The target was a putative pre-16S rRNA nuclease from Bacteroidales.

Target sequence: MGRIVALDIGRKRTGVAATDILRITPNGLGYQPTGSVADWLKAYAEWEPVDLIVIGKPTQVDGSDSESVKYIEPVVNRLQKILPDIEIVRHDERFTTVLAHRAMIEGGLSKMKRREKGLADEVSAVIILQGFMESRFYQEKYR

Starting minibinder sequence: QHPPNADELELRLVQSAFKIFVRAVRRSRARGEIGEEQFRRELGELERHLNAFLEEMIAKGRATEEQAERIRRAVFQ

This is the structural model for those sequences.
């Protein structure tokens, strides 16, 4: 059984989280530069079994693409090219059910984000991974 | 094998987030960016914040004392 890796792809930085091999806990793995995160993940996957990549899908209220699509899609295209055997799933963040969890965590994050670049991105990747693991699609399809 | 219930997932998310916060404070201390007094103060604030959440979950019957202790240990080890 391989790990699930979640990416919170931003313009400059991509937050990274991964499960343990048993897929119980979403662990933060820091961040990577967005321009090289796909290559980083290829190197990571050479030593850690990875079965699934989860990427947040920011969607505007009216269903149109957000500005972030311009920097997310090149990463997705690169991943499909260099890691063709690892499935990529786009997780719609609008369906994350844990707003109370998010508010409590973001209270702690507001104090910490000034301390270290990428903390917000890393926390966001953990939240994406958790929301995906809670989703009906994950529970029915990958368990 | 059953998936973790919503309370278990919430506890794991909080554990993972607070591990990130503690790591950041420890790195700042190790790099000399904060002194010992500020380090102790900031870790204490994180501990109080985590404990308030865990105590609320226990009071609501959504966590046990044993789960809370395991989480505290994992975060502050």
């Amino acid at each position: 059984m391989g790990r699930i890796v979640a990416l919170d792809i931003g313009r400059k930085r991509t937050g990274v989280a991964a499960t343990d091999i048993l897929r119980i806990t979403p662990n933060g793995l820091g961040y990577q530069p967005t321009g090289s995160v796909a290559d980083w993940l290829k190197a990571y996957a050479e030593w850690e079994p990875v079965d699934l990549i989860v990427i947040g899908k920011p969607t505007q209220v009216d269903g149109s693409d957000s500005e972030s699509v311009k920097y997310i899609e090149p990463v997705v295209n690169r991943l499909q090219k260099i890691l063709p055997d690892i499935e990529i799933v786009r997780h719609d963040e609008r369906f994350t059910t844990v707003l109370a969890h998010r508010a409590m965590i973001e209270g702690g994050l507001s104090k910490m984000k000034r301390r270290e670049k990428g903390l917000a991105d890393e926390v966001s990747a953990v939240i994406i991974l958790q929301g995906f693991m809670e989703s009906r699609f994950y529970q029915e399809k990958y368990r | 094998q059953h998936p973790p219930n919503a309370d278990e997932l919430e506890l794991r998310l909080v554990q993972s987030a607070f591990k990130i916060f503690v790591r950041a404070v420890r790195r700042s201390r190790a790099r000399g960016e904060i002194g010992e007094e500020q380090f102790r103060r900031e870790l204490g604030e994180l501990e109080r914040h985590l404990n308030a959440f865990l105590e609320e979950m226990i009071a609501k019957g959504r966590a046990t004392e044993e789960q809370a202790e395991r989480i505290r240990r994992a975060v502050f080890q």

All structures and outcomes here were computed, with nothing measured in a lab.

The first candidate was R23M, in the binder's first helix, where Arg23 formed a salt bridge with target Glu122. Given this edit, the binder was predicted to bind much as before. Met23 found no lasting partner, suggesting that the bridge was dispensable. The starting design remained the best design so far.

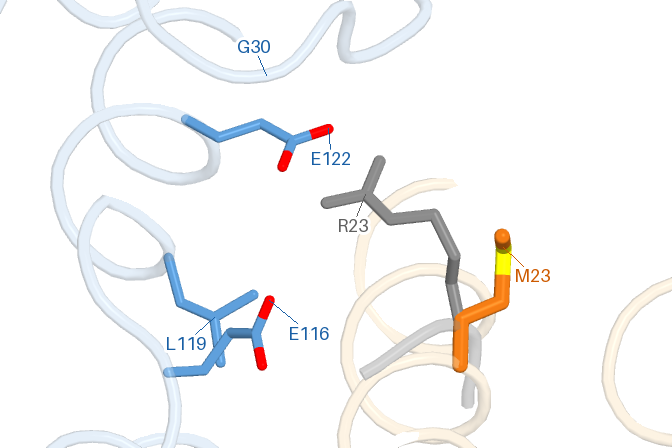
R23M, with the old side chain gray, the new one orange, and target Glu116, Leu119 and Glu122 blue. Dashes in these pictures mark polar contacts in a single prediction; the description keeps to bonds found in a majority of the models.

R23H replaced the same bridging arginine with histidine. Predicted binding remained comparable, and the edit was not kept. His23 also made no stable contact, again implying that the pairing with target Glu122 contributed little.

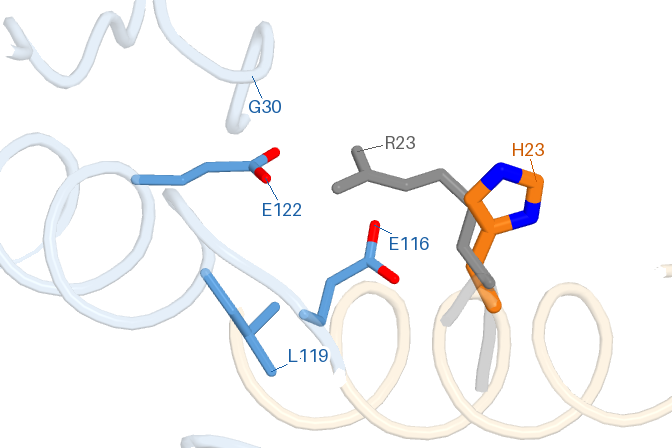
R23H with target Glu116, Leu119 and Glu122.

R12K changed a first-helix arginine that rested against target Ile24. The computed verdict was neutral, so arginine stayed. Lys12 had no steady contact; probably neither charged side chain gained much from a hydrophobic neighbour.

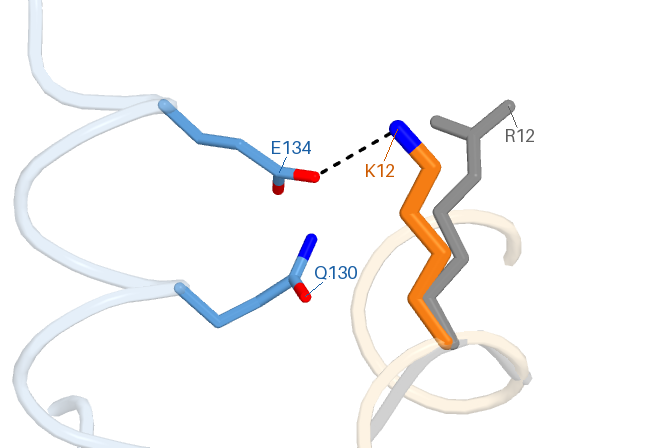
R12K, with the old binder laid onto the new pose, and target Gln130 and Glu134.

E42D shortened a second-helix glutamate that formed a salt bridge with target Arg115. The variant was predicted to bind about as well and was set aside. Asp42 preserved the bridge, so either acid apparently could reach.

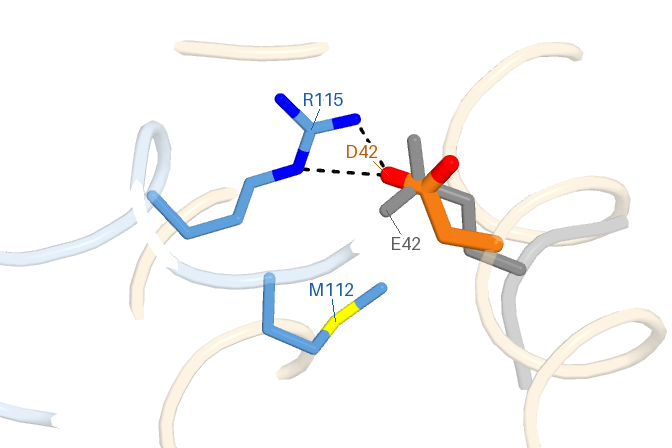
E42D with target Met112 and Arg115.

R12L put leucine in place of the arginine lying against target Ile24. Put simply, the modelled binder stuck far more tightly. Leu12 packed against both Ile24 and Thr25 of a target loop, and binder Pro4 also reached Ile24. A nonpolar side chain probably suited this patch better than arginine or lysine. This became the best design so far.

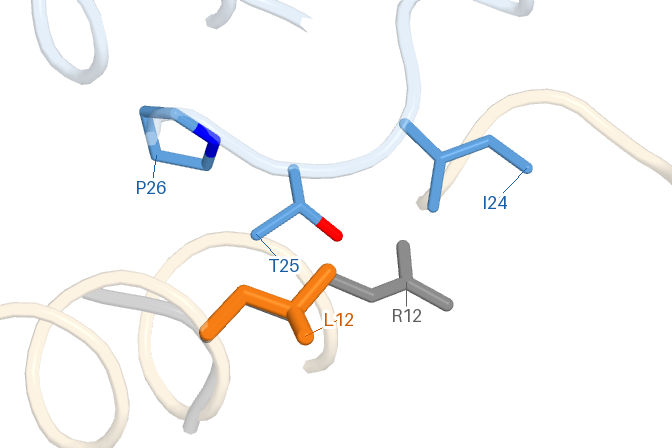
R12L with target Ile24, Thr25 and Pro26.

A24Y enlarged a first-helix alanine that only grazed target Arg115, Glu116 and Leu119. The mutant was expected to bind far less avidly than the best design so far and was dropped. Tyr24 packed against target Glu116 and Leu119 and hydrogen-bonded to Glu122, but contacts elsewhere with target Ile24, Val126 and Met133 were lost. The bulky ring may have disturbed how the helix sat.

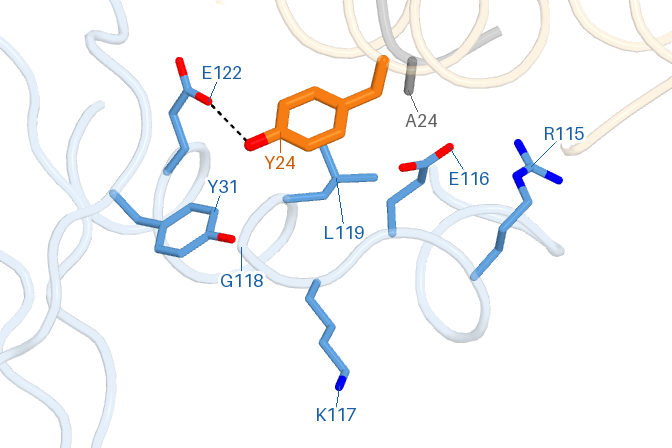
A24Y with target Arg115, Glu116, Leu119 and Glu122.

R27E reversed the charge of a first-helix arginine paired with target Glu116. With this edit, the binder was predicted to bind far worse, so Arg27 stayed. Glu27 sat close to the same target acid, likely turning attraction into repulsion. A new bridge from binder Arg31 to that acid evidently did not compensate.

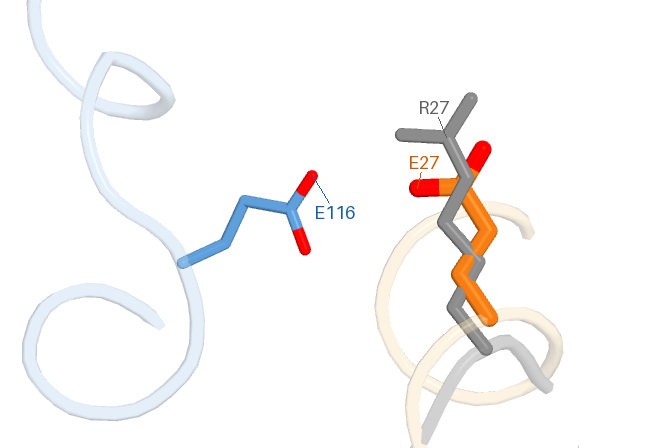
R27E with target Glu116.

E45D trimmed a second-helix glutamate that just brushed target Lys111. Computed binding was essentially unchanged, and the edit was left behind. Asp45 had no persistent contact, but there had probably been little to lose.

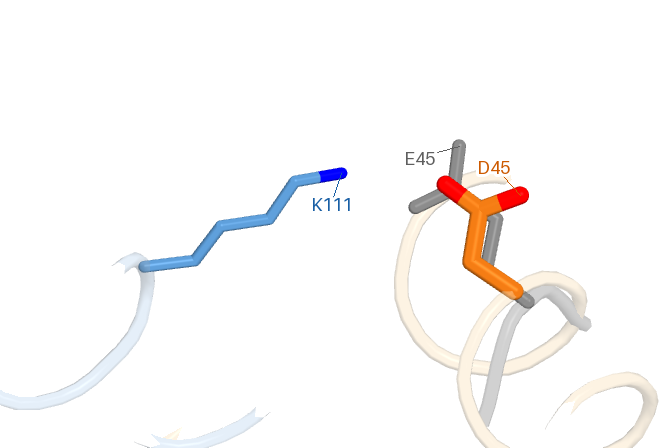
E45D with target Lys111.

F21L replaced a first-helix phenylalanine nestled among target Ile105, Gly108, Leu109, Met112 and Leu119. The prediction judged it strongly detrimental, and Phe21 was retained. Leu21 no longer reached target Ile105 or Leu119, suggesting that leucine, though hydrophobic, was too small to span this surface.

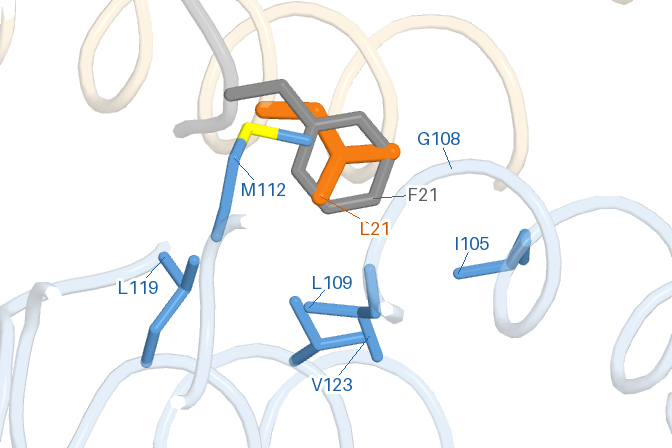
F21L with target Ile105, Gly108, Leu109, Met112 and Leu119.

V25I slightly enlarged a first-helix valine touching target Met112. The variant bound about as well in the prediction and was not adopted. Ile25 touched the same methionine, so the extra carbon apparently added little.

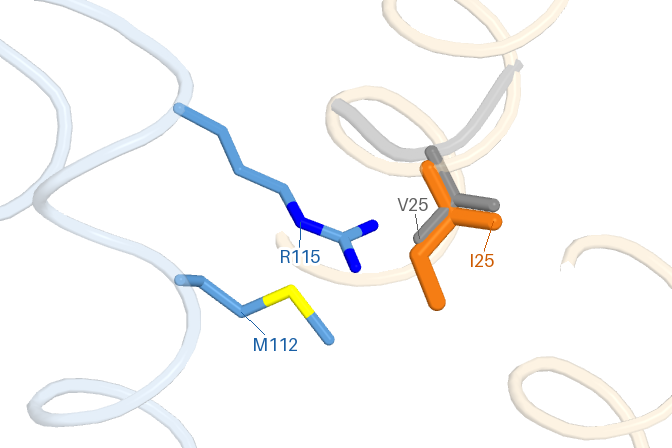
V25I with target Met112 and Arg115.

F53Y added a hydroxyl to a second-helix ring lying against target His101 and Met104. In short, the binder was predicted to stick less tightly, and the edit was discarded. Tyr53 kept only target Met104, while binder Pro4 and Leu12 each lost a contact with the target loop. The polar hydroxyl may have been hard to accommodate without moving the ring.

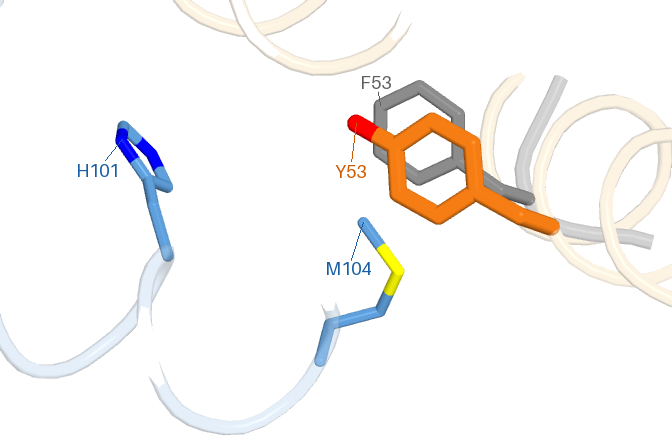
F53Y with target His101 and Met104.

E42T exchanged the second-helix acid that bridged to target Arg115 for threonine. This mutant was expected to bind far less avidly than the best design so far and was rejected. No reliable pose emerged, so its contacts could not be read. Since aspartate had been tolerated, loss of the negative charge was a plausible cause.

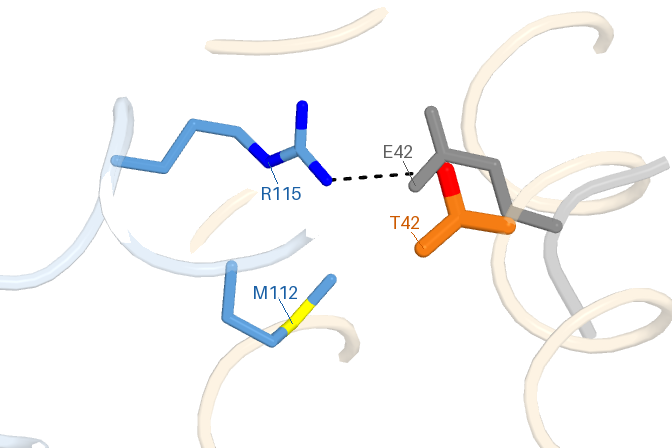
E42T with target Met112 and Arg115.

F21I returned to the phenylalanine spanning target Ile105, Gly108, Leu109, Met112 and Leu119. Given isoleucine there, the binder was predicted to bind far worse, and the ring stayed. Ile21 reached only target Gly108 and Leu109. Like leucine, it probably could not fill the space of a broad aromatic side chain.

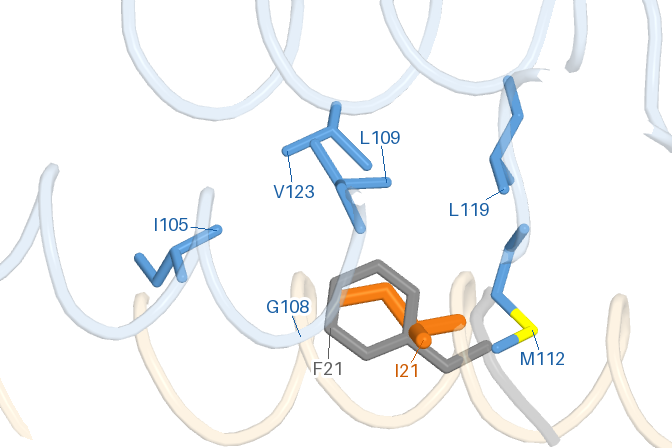
F21I with target Ile105, Gly108, Leu109, Met112 and Leu119.

I20V removed one carbon from a first-helix isoleucine packed against target Leu119, Glu122 and Val123. Predicted binding deteriorated sharply, so Ile20 was kept. Val20 lost target Leu119, the pose shifted, and binder Pro4 and Leu12 came away from target Ile24. Isoleucine's extra reach seemed to help position the whole helix.

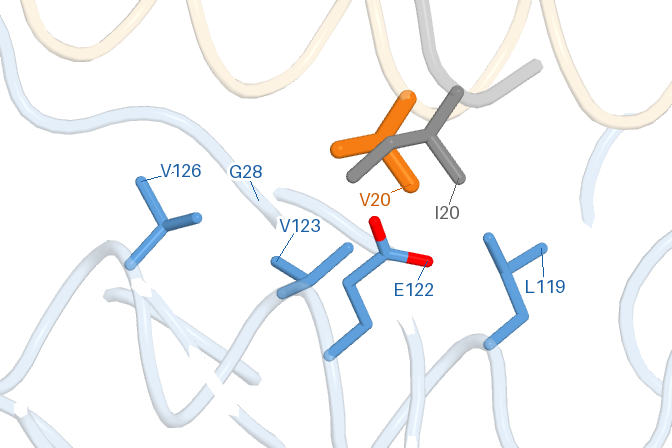
I20V with target Leu119, Glu122 and Val123.

E10Q neutralised a first-helix glutamate that leaned on target His101 and hydrogen-bonded to it. The computed verdict was beneficial. Gln10 made the same contacts, so these did not explain the gain, although removing a charge near target Glu134 may have eased repulsion. E10Q joined R12L in the best design so far.

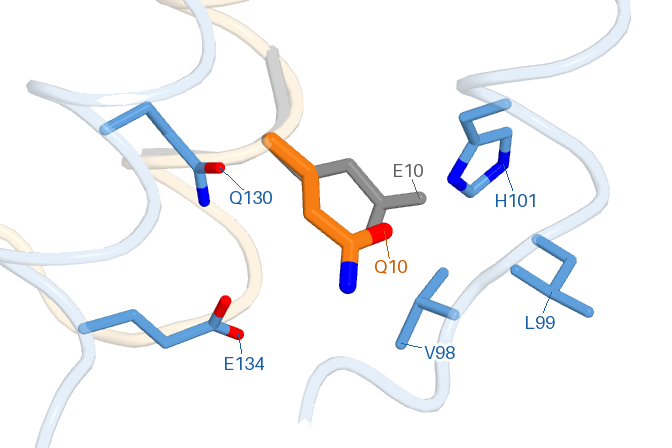
E10Q with target His101, Gln130 and Glu134.

F21Y added a hydroxyl to the ring seated among target Ile105, Gly108, Leu109, Met112 and Leu119. The variant was predicted to bind far worse and went no further. Tyr21 hydrogen-bonded to the target backbone at Ile105 and Leu109 but stopped packing against Ile105 and Leu119. The new bonds probably could not repay the cost of forcing a polar group into a close hydrophobic fit.

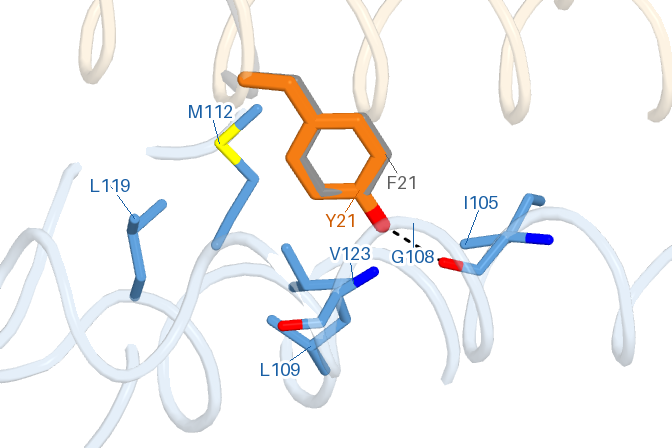
F21Y with target Ile105, Gly108, Leu109, Met112 and Leu119.

L13T put a small polar residue in place of a first-helix leucine touching target Ile105, Val126, Ile127 and Gln130. Simply put, the modelled binder stuck more tightly. Thr13 packed against target His101 and Gln130, while binder Leu9 gained target Pro26 and binder Val14 gained target Ile105. Threonine may have suited those polar partners and let its neighbours settle closer. L13T was carried forward with R12L and E10Q.

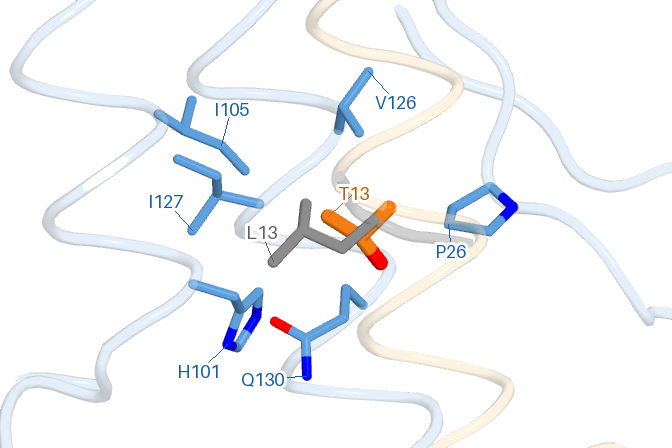
L13T with target His101, Ile105, Val126, Ile127 and Gln130.

H49W enlarged a second-helix histidine resting on target Met104. The mutant was expected to bind much as the best design so far did, and was not kept. Trp49 spread across target Met104, Gly107, Gly108 and Lys111, but binder Leu46 lost target Met112, so gains and losses may have cancelled.

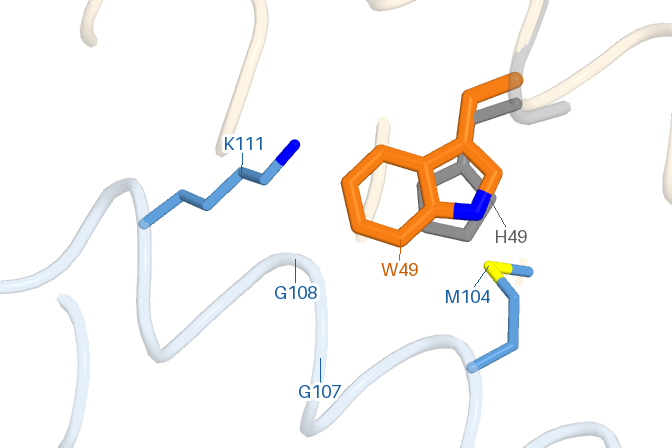
H49W with target Met104, Gly107, Gly108 and Lys111.

The best design overall was E10Q/R12L/L13T, predicted to bind far better than the start, with a confidently modelled interface.

Final sequence: QHPPNADELQLLTVQSAFKIFVRAVRRSRARGEIGEEQFRRELGELERHLNAFLEEMIAKGRATEEQAERIRRAVFQ

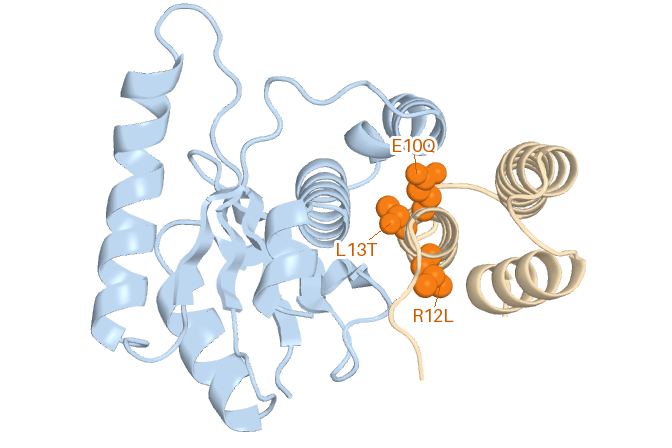
The final complex, with the target pale blue, the binder pale orange and the E10Q/R12L/L13T side chains as orange spheres.

The predictions favoured a binder whose first helix laid closely fitted hydrophobic side chains on the target: Phe21 against target Gly108, Leu109, Met112 and Leu119, Ile20 against target Leu119 and Val123, and Leu12 against target Ile24. From the second helix, Phe53 covered target His101 and Met104. They also favoured complementary charges, with arginine at binder position 27 facing target Glu116 and an acid at 42 facing target Arg115. Near target His101, neutral polar Gln10 and Thr13 were preferred.

Binder positions 23, 25, 45 and 49 tolerated the edits tried without benefiting. The predictions argued against smaller side chains at 20 or 21, hydroxyls on the rings at 21 or 53, a bulky ring at 24, a negative charge at 27 and loss of the acid at 42.